Biochemist: The site is a helical surface where aromatic and aliphatic side chains lie among charged ones, so a binder must cover the greasy groups without stranding the charges. The target is a sunflower (Helianthus annuus) sequence from the pyruvate/phosphoenolpyruvate kinase-like domain superfamily: MRCCTDELRVRAEELFRTATRDVKHYVEFWKQVPPTEPYRVILGDVRDKLYKTRERARHLLAHDISDVPEETN

The starting nanobody, numbered sequentially along its chain, is: QVQLAESGGGLVQAGGSLRLSCAASGRTSSLYVMGWFRQAPGKERDFVAGIILDSGNIYYADSVKGRFTITRDNYKNTLYLQMDSLKPEDTAVYYCKGFYQDSSTFKFEFVWGQGTLVTVSS

Predicted structure:
């Protein structure tokens, strides 16, 4: 139980870190996309997915996925 | 990182059909979007059709809706464009365009194929 809870927390932190990194790189890419880029509608859906992934990771961390007591051993 | 190769272009009579292929190679798991653009002589590259690879959502330019169809090979990293009811104004070099994230730099980038010529004679 404790090892699985700690692993879930570590994985959620890794997901948040990598999702945050990916969002930052996407934002930098988006700044360089010309207003006339025909892919803009499609790229909006990719952006939304990246934001949702970061939000899910943040939600997992905020909802105490690690609150299984260590001392129950 | 990712390479795209188009094939299937050629000469066809108006009202005819043609099928283009775009084979993706390299780090294809990093692709988010694949699509088709075309460039007629003296004009800019115009969007034709595209697909979001994760969701399968497909988008078409109004000028090709009902005539062109995107499909893909479920096993391969190949995108197809079925072009039916072709018109002389469809004459263009057709390009495959991809959108992916570089696995080393984490930058998001476009990639283009070399293009394949489609000529529709009246």
């Amino acid at each position: 139980m404790r090892c699985c809870t700690d692993e879930l927390r570590v994985r959620a932190e890794e997901l948040f870190r990598t999702a945050t990194r990916d969002v930052k790189h996407y934002v930098e890419f988006w700044k360089q996309v010309p207003p006339t880029e025909p892919y803009r509608v499609i790229l909006g859906d990719v952006r939304d997915k990246l934001y949702k992934t970061r939000e899910r990771a943040r939600h997992l961390l905020a909802h105490d996925i690690s609150d299984v007591p260590e001392e129950t051993n | 990182q990712v390479q795209l190769a188009e094939s299937g272009g050629g000469l066809v009579q108006a009202g005819g059909s043609l099928r283009l292929s775009c084979a993706a190679s390299g780090r294809t798991s990093s692709l988010y979007v694949m699509g088709w653009f075309r460039q007629a002589p003296g004009k800019e590259r115009d969007f034709v059709a595209g697909i979001i690879l994760d969701s399968g959502n497909i988008y078409y330019a109004d000028s090709v809706k009902g005539r062109f169809t995107i499909t893909r090979d479920n096993y391969k990293n190949t995108l197809y464009l079925q072009m039916d009811s072709l018109k002389p104004e469809d004459t263009a070099v057709y390009y495959c365009k991809g959108f992916y994230q570089d696995s080393s730099t984490f930058k998001f980038e476009f990639v283009w194929g070399q293009g394949t010529l489609v000529t529709v004679s009246s």

Structural biologist: Every structure and every effect on binding here is computed, with nothing measured. Each variant is compared with the reference, the best design so far.

Biochemist: What does p.Asp54Ser, in CDR2, do to affinity?

Structural biologist: Predicted affinity holds level, so the reference stays. A salt bridge to target Lys49 dwindles to a glancing contact, while binder Tyr32 gains target Leu50. The bridge seems dispensable.

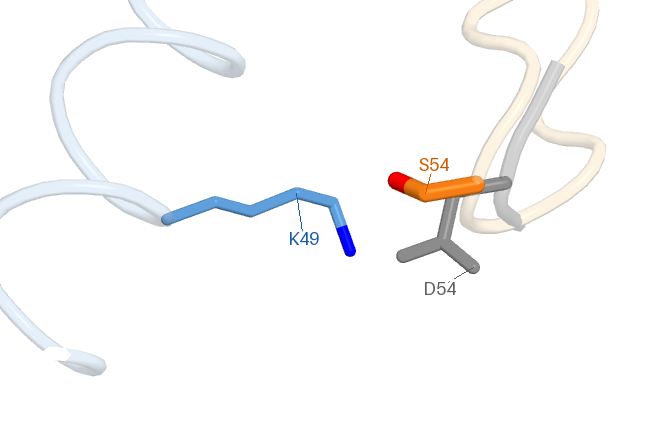
Mutation p.Asp54Ser beside target Lys49, with the old side chain gray, the new orange and the target blue. Only one of the repeated predictions is pictured each time, with dashes for its possible hydrogen bonds; the text counts only contacts that most of the models share.

Biochemist: Is p.Lys97Trp, in CDR3, tolerated?

Structural biologist: Yes, and predicted affinity even improves, making this the reference. Lysine forms a salt bridge with target Glu37 and contacts Tyr39, including a backbone hydrogen bond. Tryptophan instead lies against target Ile42, and binder Tyr59 gains target Val41. Nonpolar coverage may outweigh the lost charge pair.

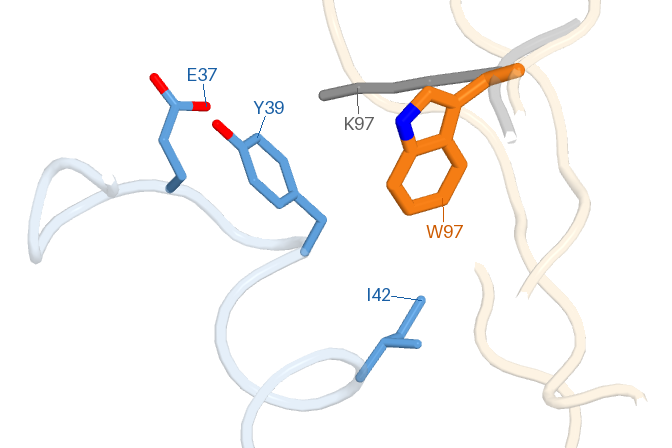
Mutation p.Lys97Trp with target Glu37, Tyr39 and Ile42.

Biochemist: True or false: p.Phe106Glu, in CDR3, binds about as well as the reference?

Structural biologist: False; it is predicted to bind worse. Glutamate keeps the ring's contacts with target Arg21 and His25 and adds a salt bridge to Arg21, which perhaps fails to repay the cost of desolvating a carboxylate.

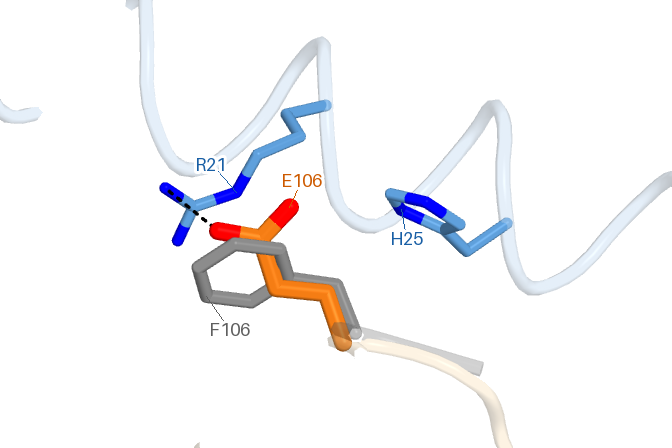
Mutation p.Phe106Glu with target Arg21 and His25.

Biochemist: With Trp97 in place, does p.Asp54Ser make a weaker or stronger partner?

Structural biologist: Neither, by prediction, so it is set aside. A hydrogen bond replaces the salt bridge to target Lys49 and apparently serves equally well.

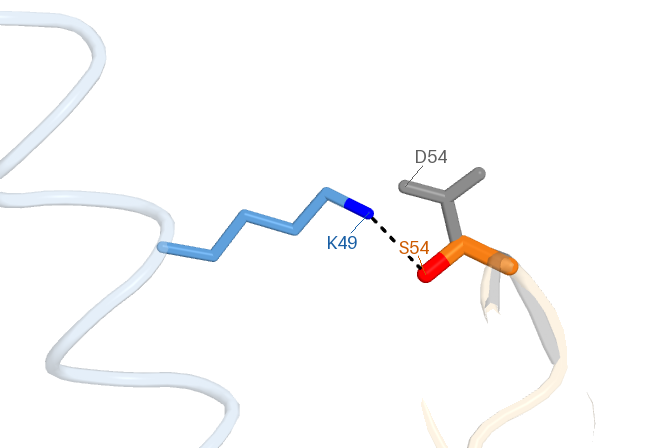
Mutation p.Asp54Ser with target Lys49.

Biochemist: If the reference acquires p.Tyr59Ser, in CDR2, which way does binding move?

Structural biologist: Sharply downward, in the model. Tyrosine rests on target Val41 and Ile42 and hydrogen-bonds to Asp45. Serine keeps only Ile42, and is probably too short to do both jobs.

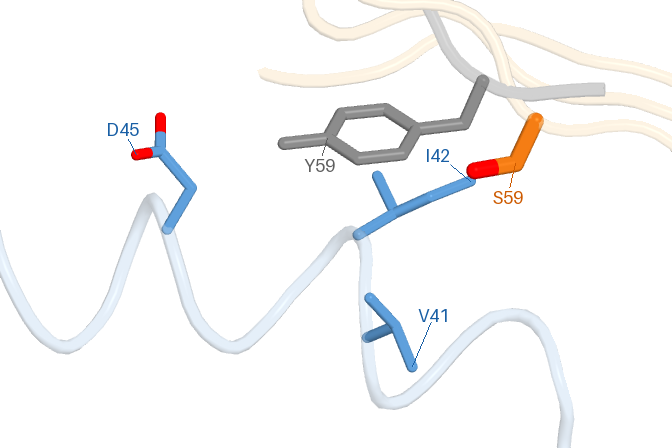
Mutation p.Tyr59Ser with target Val41, Ile42 and Asp45.

Biochemist: Is p.Asp54Trp worth keeping?

Structural biologist: Not especially; computed binding barely changes. Tryptophan gives up the salt bridge and spreads over target Asp45, Val46 and Lys49, so broader contact need not bring a gain.

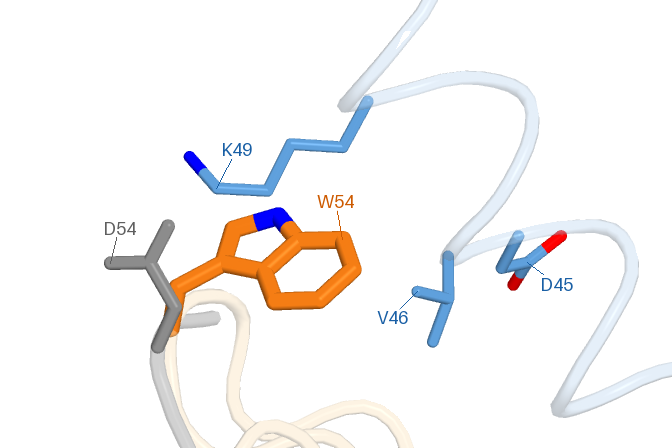
Mutation p.Asp54Trp with target Asp45, Val46 and Lys49.

Biochemist: What does p.Phe99Tyr, in CDR3, do to affinity?

Structural biologist: It greatly reduces predicted affinity. Phenylalanine nestles among target Tyr26, Phe29, Leu43 and Val46. Burying a hydroxyl there could be costly, but the variant cannot be placed reliably, so that remains a guess.

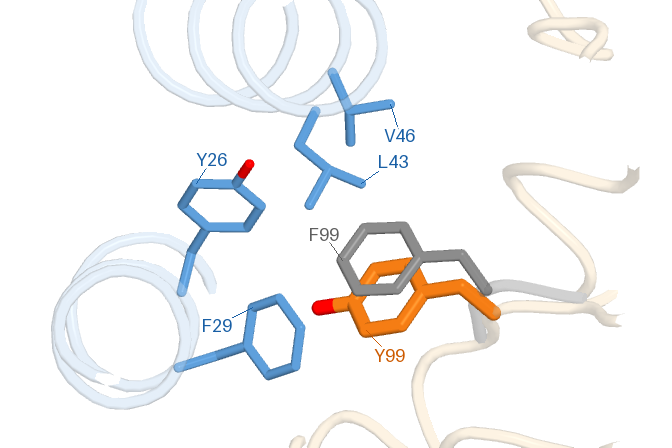
Variant p.Phe99Tyr laid onto the earlier pose, with target Tyr26, Phe29, Leu43 and Val46.

Biochemist: Is p.Lys107His, also in CDR3, tolerated?

Structural biologist: No, much of the predicted affinity is lost. Lysine only grazes target His25, and the variant has no dependable binding arrangement. The contacts don't explain this result.

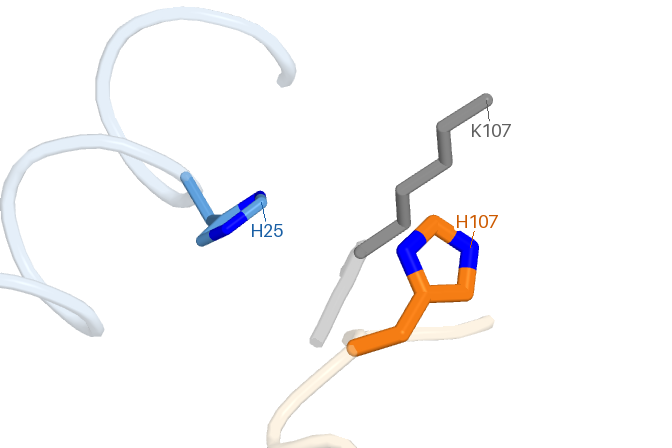
Variant p.Lys107His laid onto the earlier pose, with target His25.

Biochemist: True or false: p.Ile52Ser + p.Asp54Ser, in CDR2, matches the reference?

Structural biologist: False; it is predicted to bind better and becomes the reference. Ser52 keeps isoleucine's contact with target Asp45 but leaves Ile42, while Ser54 touches target Lys49 without a salt bridge. Binder Ser55 and Asn57 gain hydrogen bonds to target Asp45. Since p.Asp54Ser alone is neutral, shrinking residue 52 probably lets those neighbours approach.

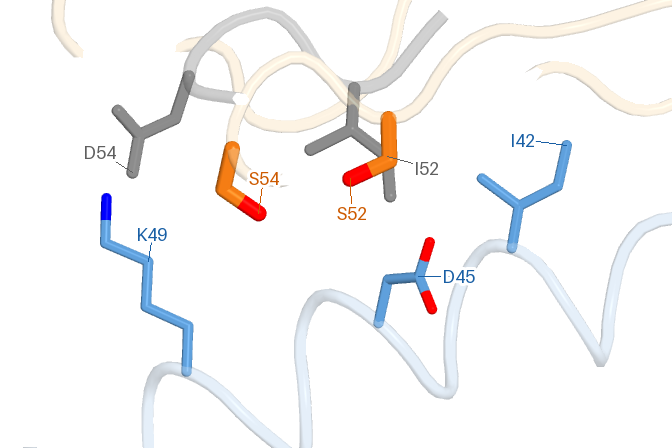
Mutations p.Ile52Ser + p.Asp54Ser with target Ile42, Asp45 and Lys49.

Biochemist: Is p.Phe99Trp + p.Phe106Asn a weaker or stronger partner?

Structural biologist: Apparently neither in the model, so the reference stands. Both residues keep their predecessors' contacts, and Asn106 adds a hydrogen bond to target Arg21. Each mutation may be harmless, or their effects may cancel.

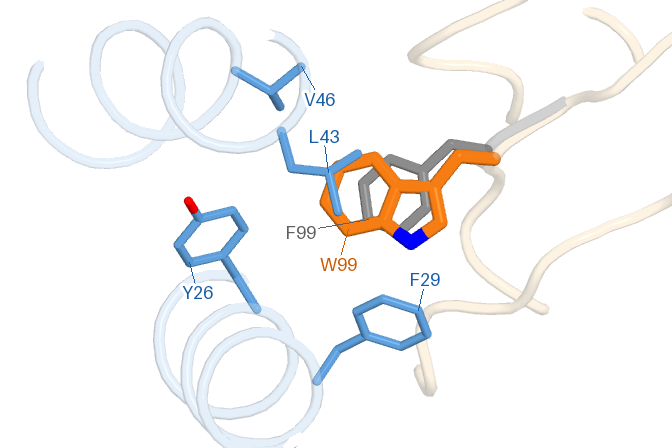
Mutation p.Phe99Trp with target Tyr26, Phe29, Leu43 and Val46.

Biochemist: Which way does binding move with p.Gln101Asp + p.Phe110Tyr, in CDR3?

Structural biologist: Far downward, by prediction. Gln101 hydrogen-bonds to target Asp22, and Phe110 lies against target Phe29 and Tyr39. The variant's placement is uncertain. Repulsion between aspartates or a buried hydroxyl could be responsible, but neither mutation is isolated.

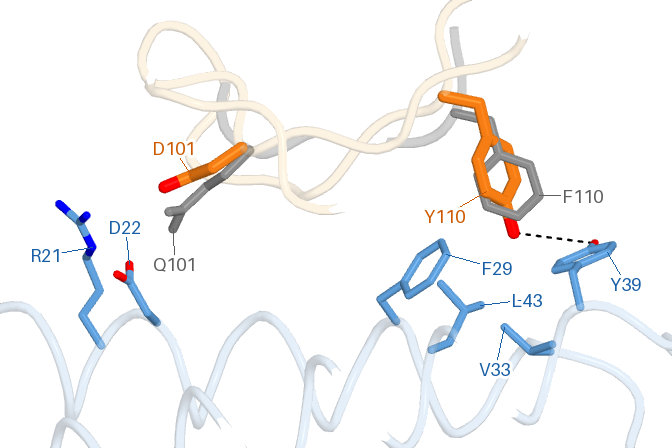
Mutations p.Gln101Asp + p.Phe110Tyr with target residues including Asp22, Phe29 and Tyr39.

Biochemist: Is p.Phe99Ile worth adopting?

Structural biologist: Yes, modelled binding improves, and this becomes the reference. Isoleucine retains target Phe29 and Leu43 but releases Tyr26 and Val46, while binder Ser52 gains a hydrogen bond to target Asp45. That bond also appears in the neutral Trp99 variant, so a better fit of the compact side chain may matter more.

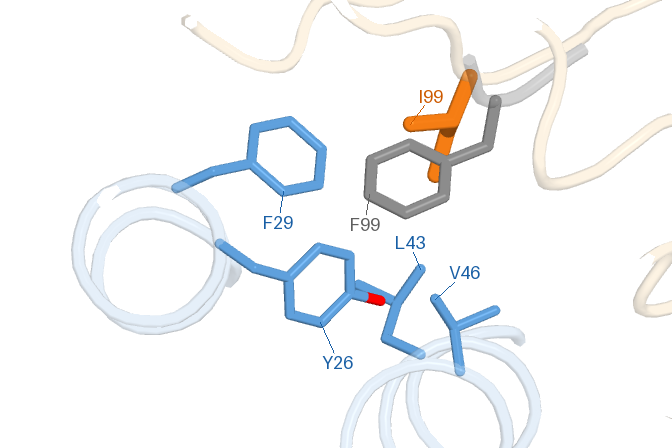
Mutation p.Phe99Ile with target Tyr26, Phe29, Leu43 and Val46.

Biochemist: What does p.Phe108Tyr, in CDR3, do to affinity?

Structural biologist: It leaves predicted affinity alone and isn't kept. Either ring sits against target His25, Tyr26 and Phe29, suggesting room for a hydroxyl here.

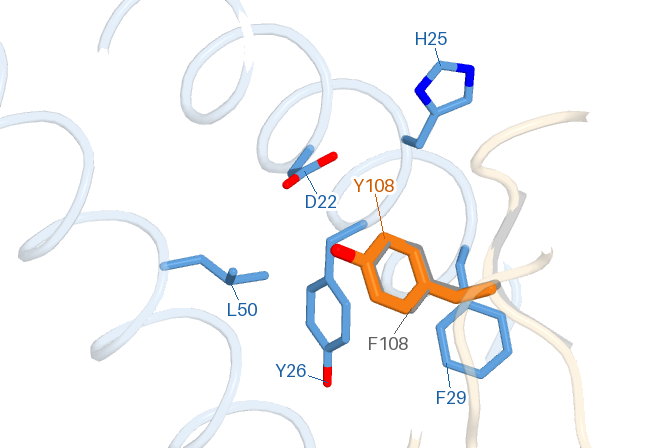
Mutation p.Phe108Tyr with target residues including His25, Tyr26 and Phe29.

Biochemist: Is p.Ser52Lys + p.Asn57Gly, in CDR2, tolerated?

Structural biologist: No, computed affinity falls. Lysine reaches target Val46 and Lys49 and bonds to the backbone of Asp45, but the hydrogen bonds from binder Ser52, Ser55 and Asn57 to that aspartate disappear. Dismantling this network is a plausible cause, though neither mutation can be blamed alone.

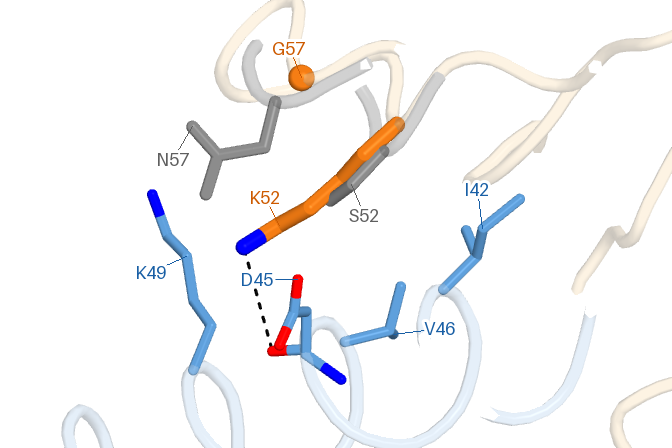
Mutations p.Ser52Lys + p.Asn57Gly with target Ile42, Asp45, Val46 and Lys49.

Biochemist: True or false: p.Val33Trp, in CDR1, binds about like the reference?

Structural biologist: False; it is predicted to bind far worse. Valine touches target Ile42, whereas tryptophan meets target Asp22, Tyr26 and Leu50 with the nanobody repositioned. The original arrangement probably cannot house that bulk.

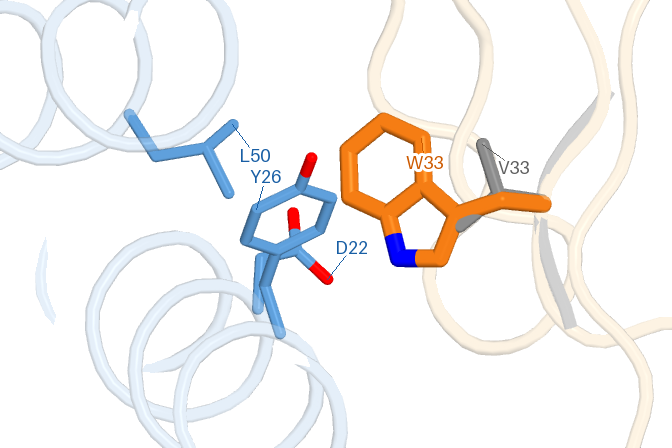
Mutation p.Val33Trp, with the old binder laid onto the new pose, beside target Asp22, Tyr26 and Leu50.

Biochemist: Does the reversion p.Trp97Lys make a weaker or stronger partner?

Structural biologist: Weaker, the model suggests. Tryptophan now covers target Tyr39 and Ile42. Lysine merely brushes Tyr39 and recovers no salt bridge, and binder Phe110 loses that tyrosine too. This again points to nonpolar coverage.

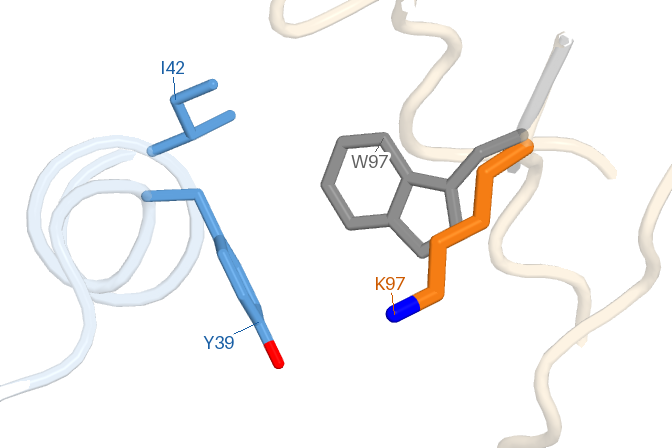
Mutation p.Trp97Lys with target Tyr39 and Ile42.

Biochemist: Where does binding go with p.Ser52Tyr + p.Ser54Gly?

Structural biologist: Probably nowhere; the prediction is flat and the reference stays. Tyrosine trades serine's hydrogen bond for contact along target Asp45, Val46 and Lys49, while glycine lets go of Lys49. Binder Ser55 also loses its bond to target Asp45, but Asn57 keeps its own, and the added packing may compensate.

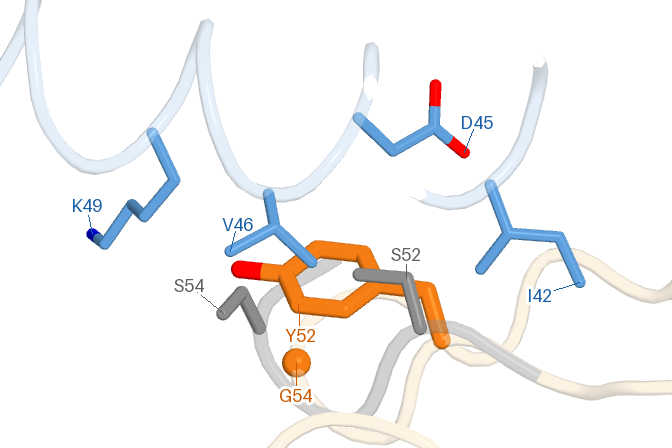
Mutations p.Ser52Tyr + p.Ser54Gly with target Ile42, Asp45, Val46 and Lys49.

Biochemist: Is p.Glu109Tyr, in CDR3, worth keeping?

Structural biologist: Not especially; expected binding hardly shifts. Both side chains only skim target Phe29, so this position seems peripheral.

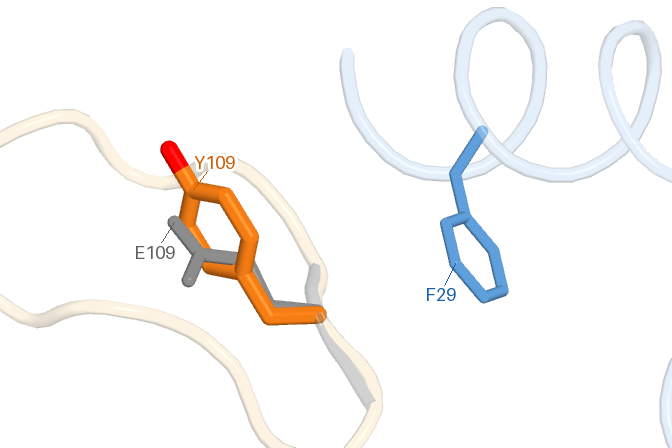
Mutation p.Glu109Tyr with target Phe29.

Biochemist: Which design comes out best?

Structural biologist: The one carrying p.Ile52Ser + p.Asp54Ser + p.Lys97Trp + p.Phe99Ile, predicted to bind far better than the start, with a confidently modelled interface: QVQLAESGGGLVQAGGSLRLSCAASGRTSSLYVMGWFRQAPGKERDFVAGISLSSGNIYYADSVKGRFTITRDNYKNTLYLQMDSLKPEDTAVYYCWGIYQDSSTFKFEFVWGQGTLVTVSS

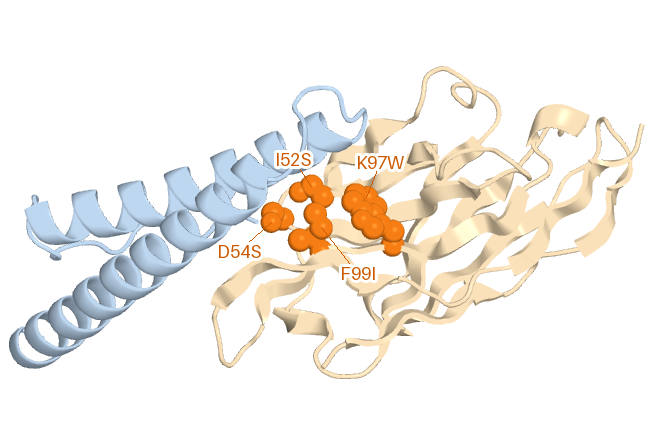
The final complex, with the target pale blue, the binder pale orange and side chains that differ from the start as orange spheres.

Biochemist: So what does this target want from a binder?

Structural biologist: The predictions favor a nonpolar core, with binder Trp97 over target Tyr39 and Ile42, and compact Ile99 against target Phe29 and Leu43. Binder Val33, Phe110 and framework Phe37 and Phe47 complete it. Around target Asp45 they favor hydrogen-bond donors: small ones at binder positions 52, 55 and 57, plus Tyr59, whose ring also covers nonpolar surface. Near target His25, phenylalanine suits binder position 106, and phenylalanine or tyrosine suits 108. Binder positions 54 and 109 are permissive.

On the binder, the predictions argue against great bulk at 33, a short side chain at 59, lysine at 97, tyrosine at 99, glutamate at 106 and histidine at 107, and against pairing Lys52 with Gly57 or Asp101 with Tyr110.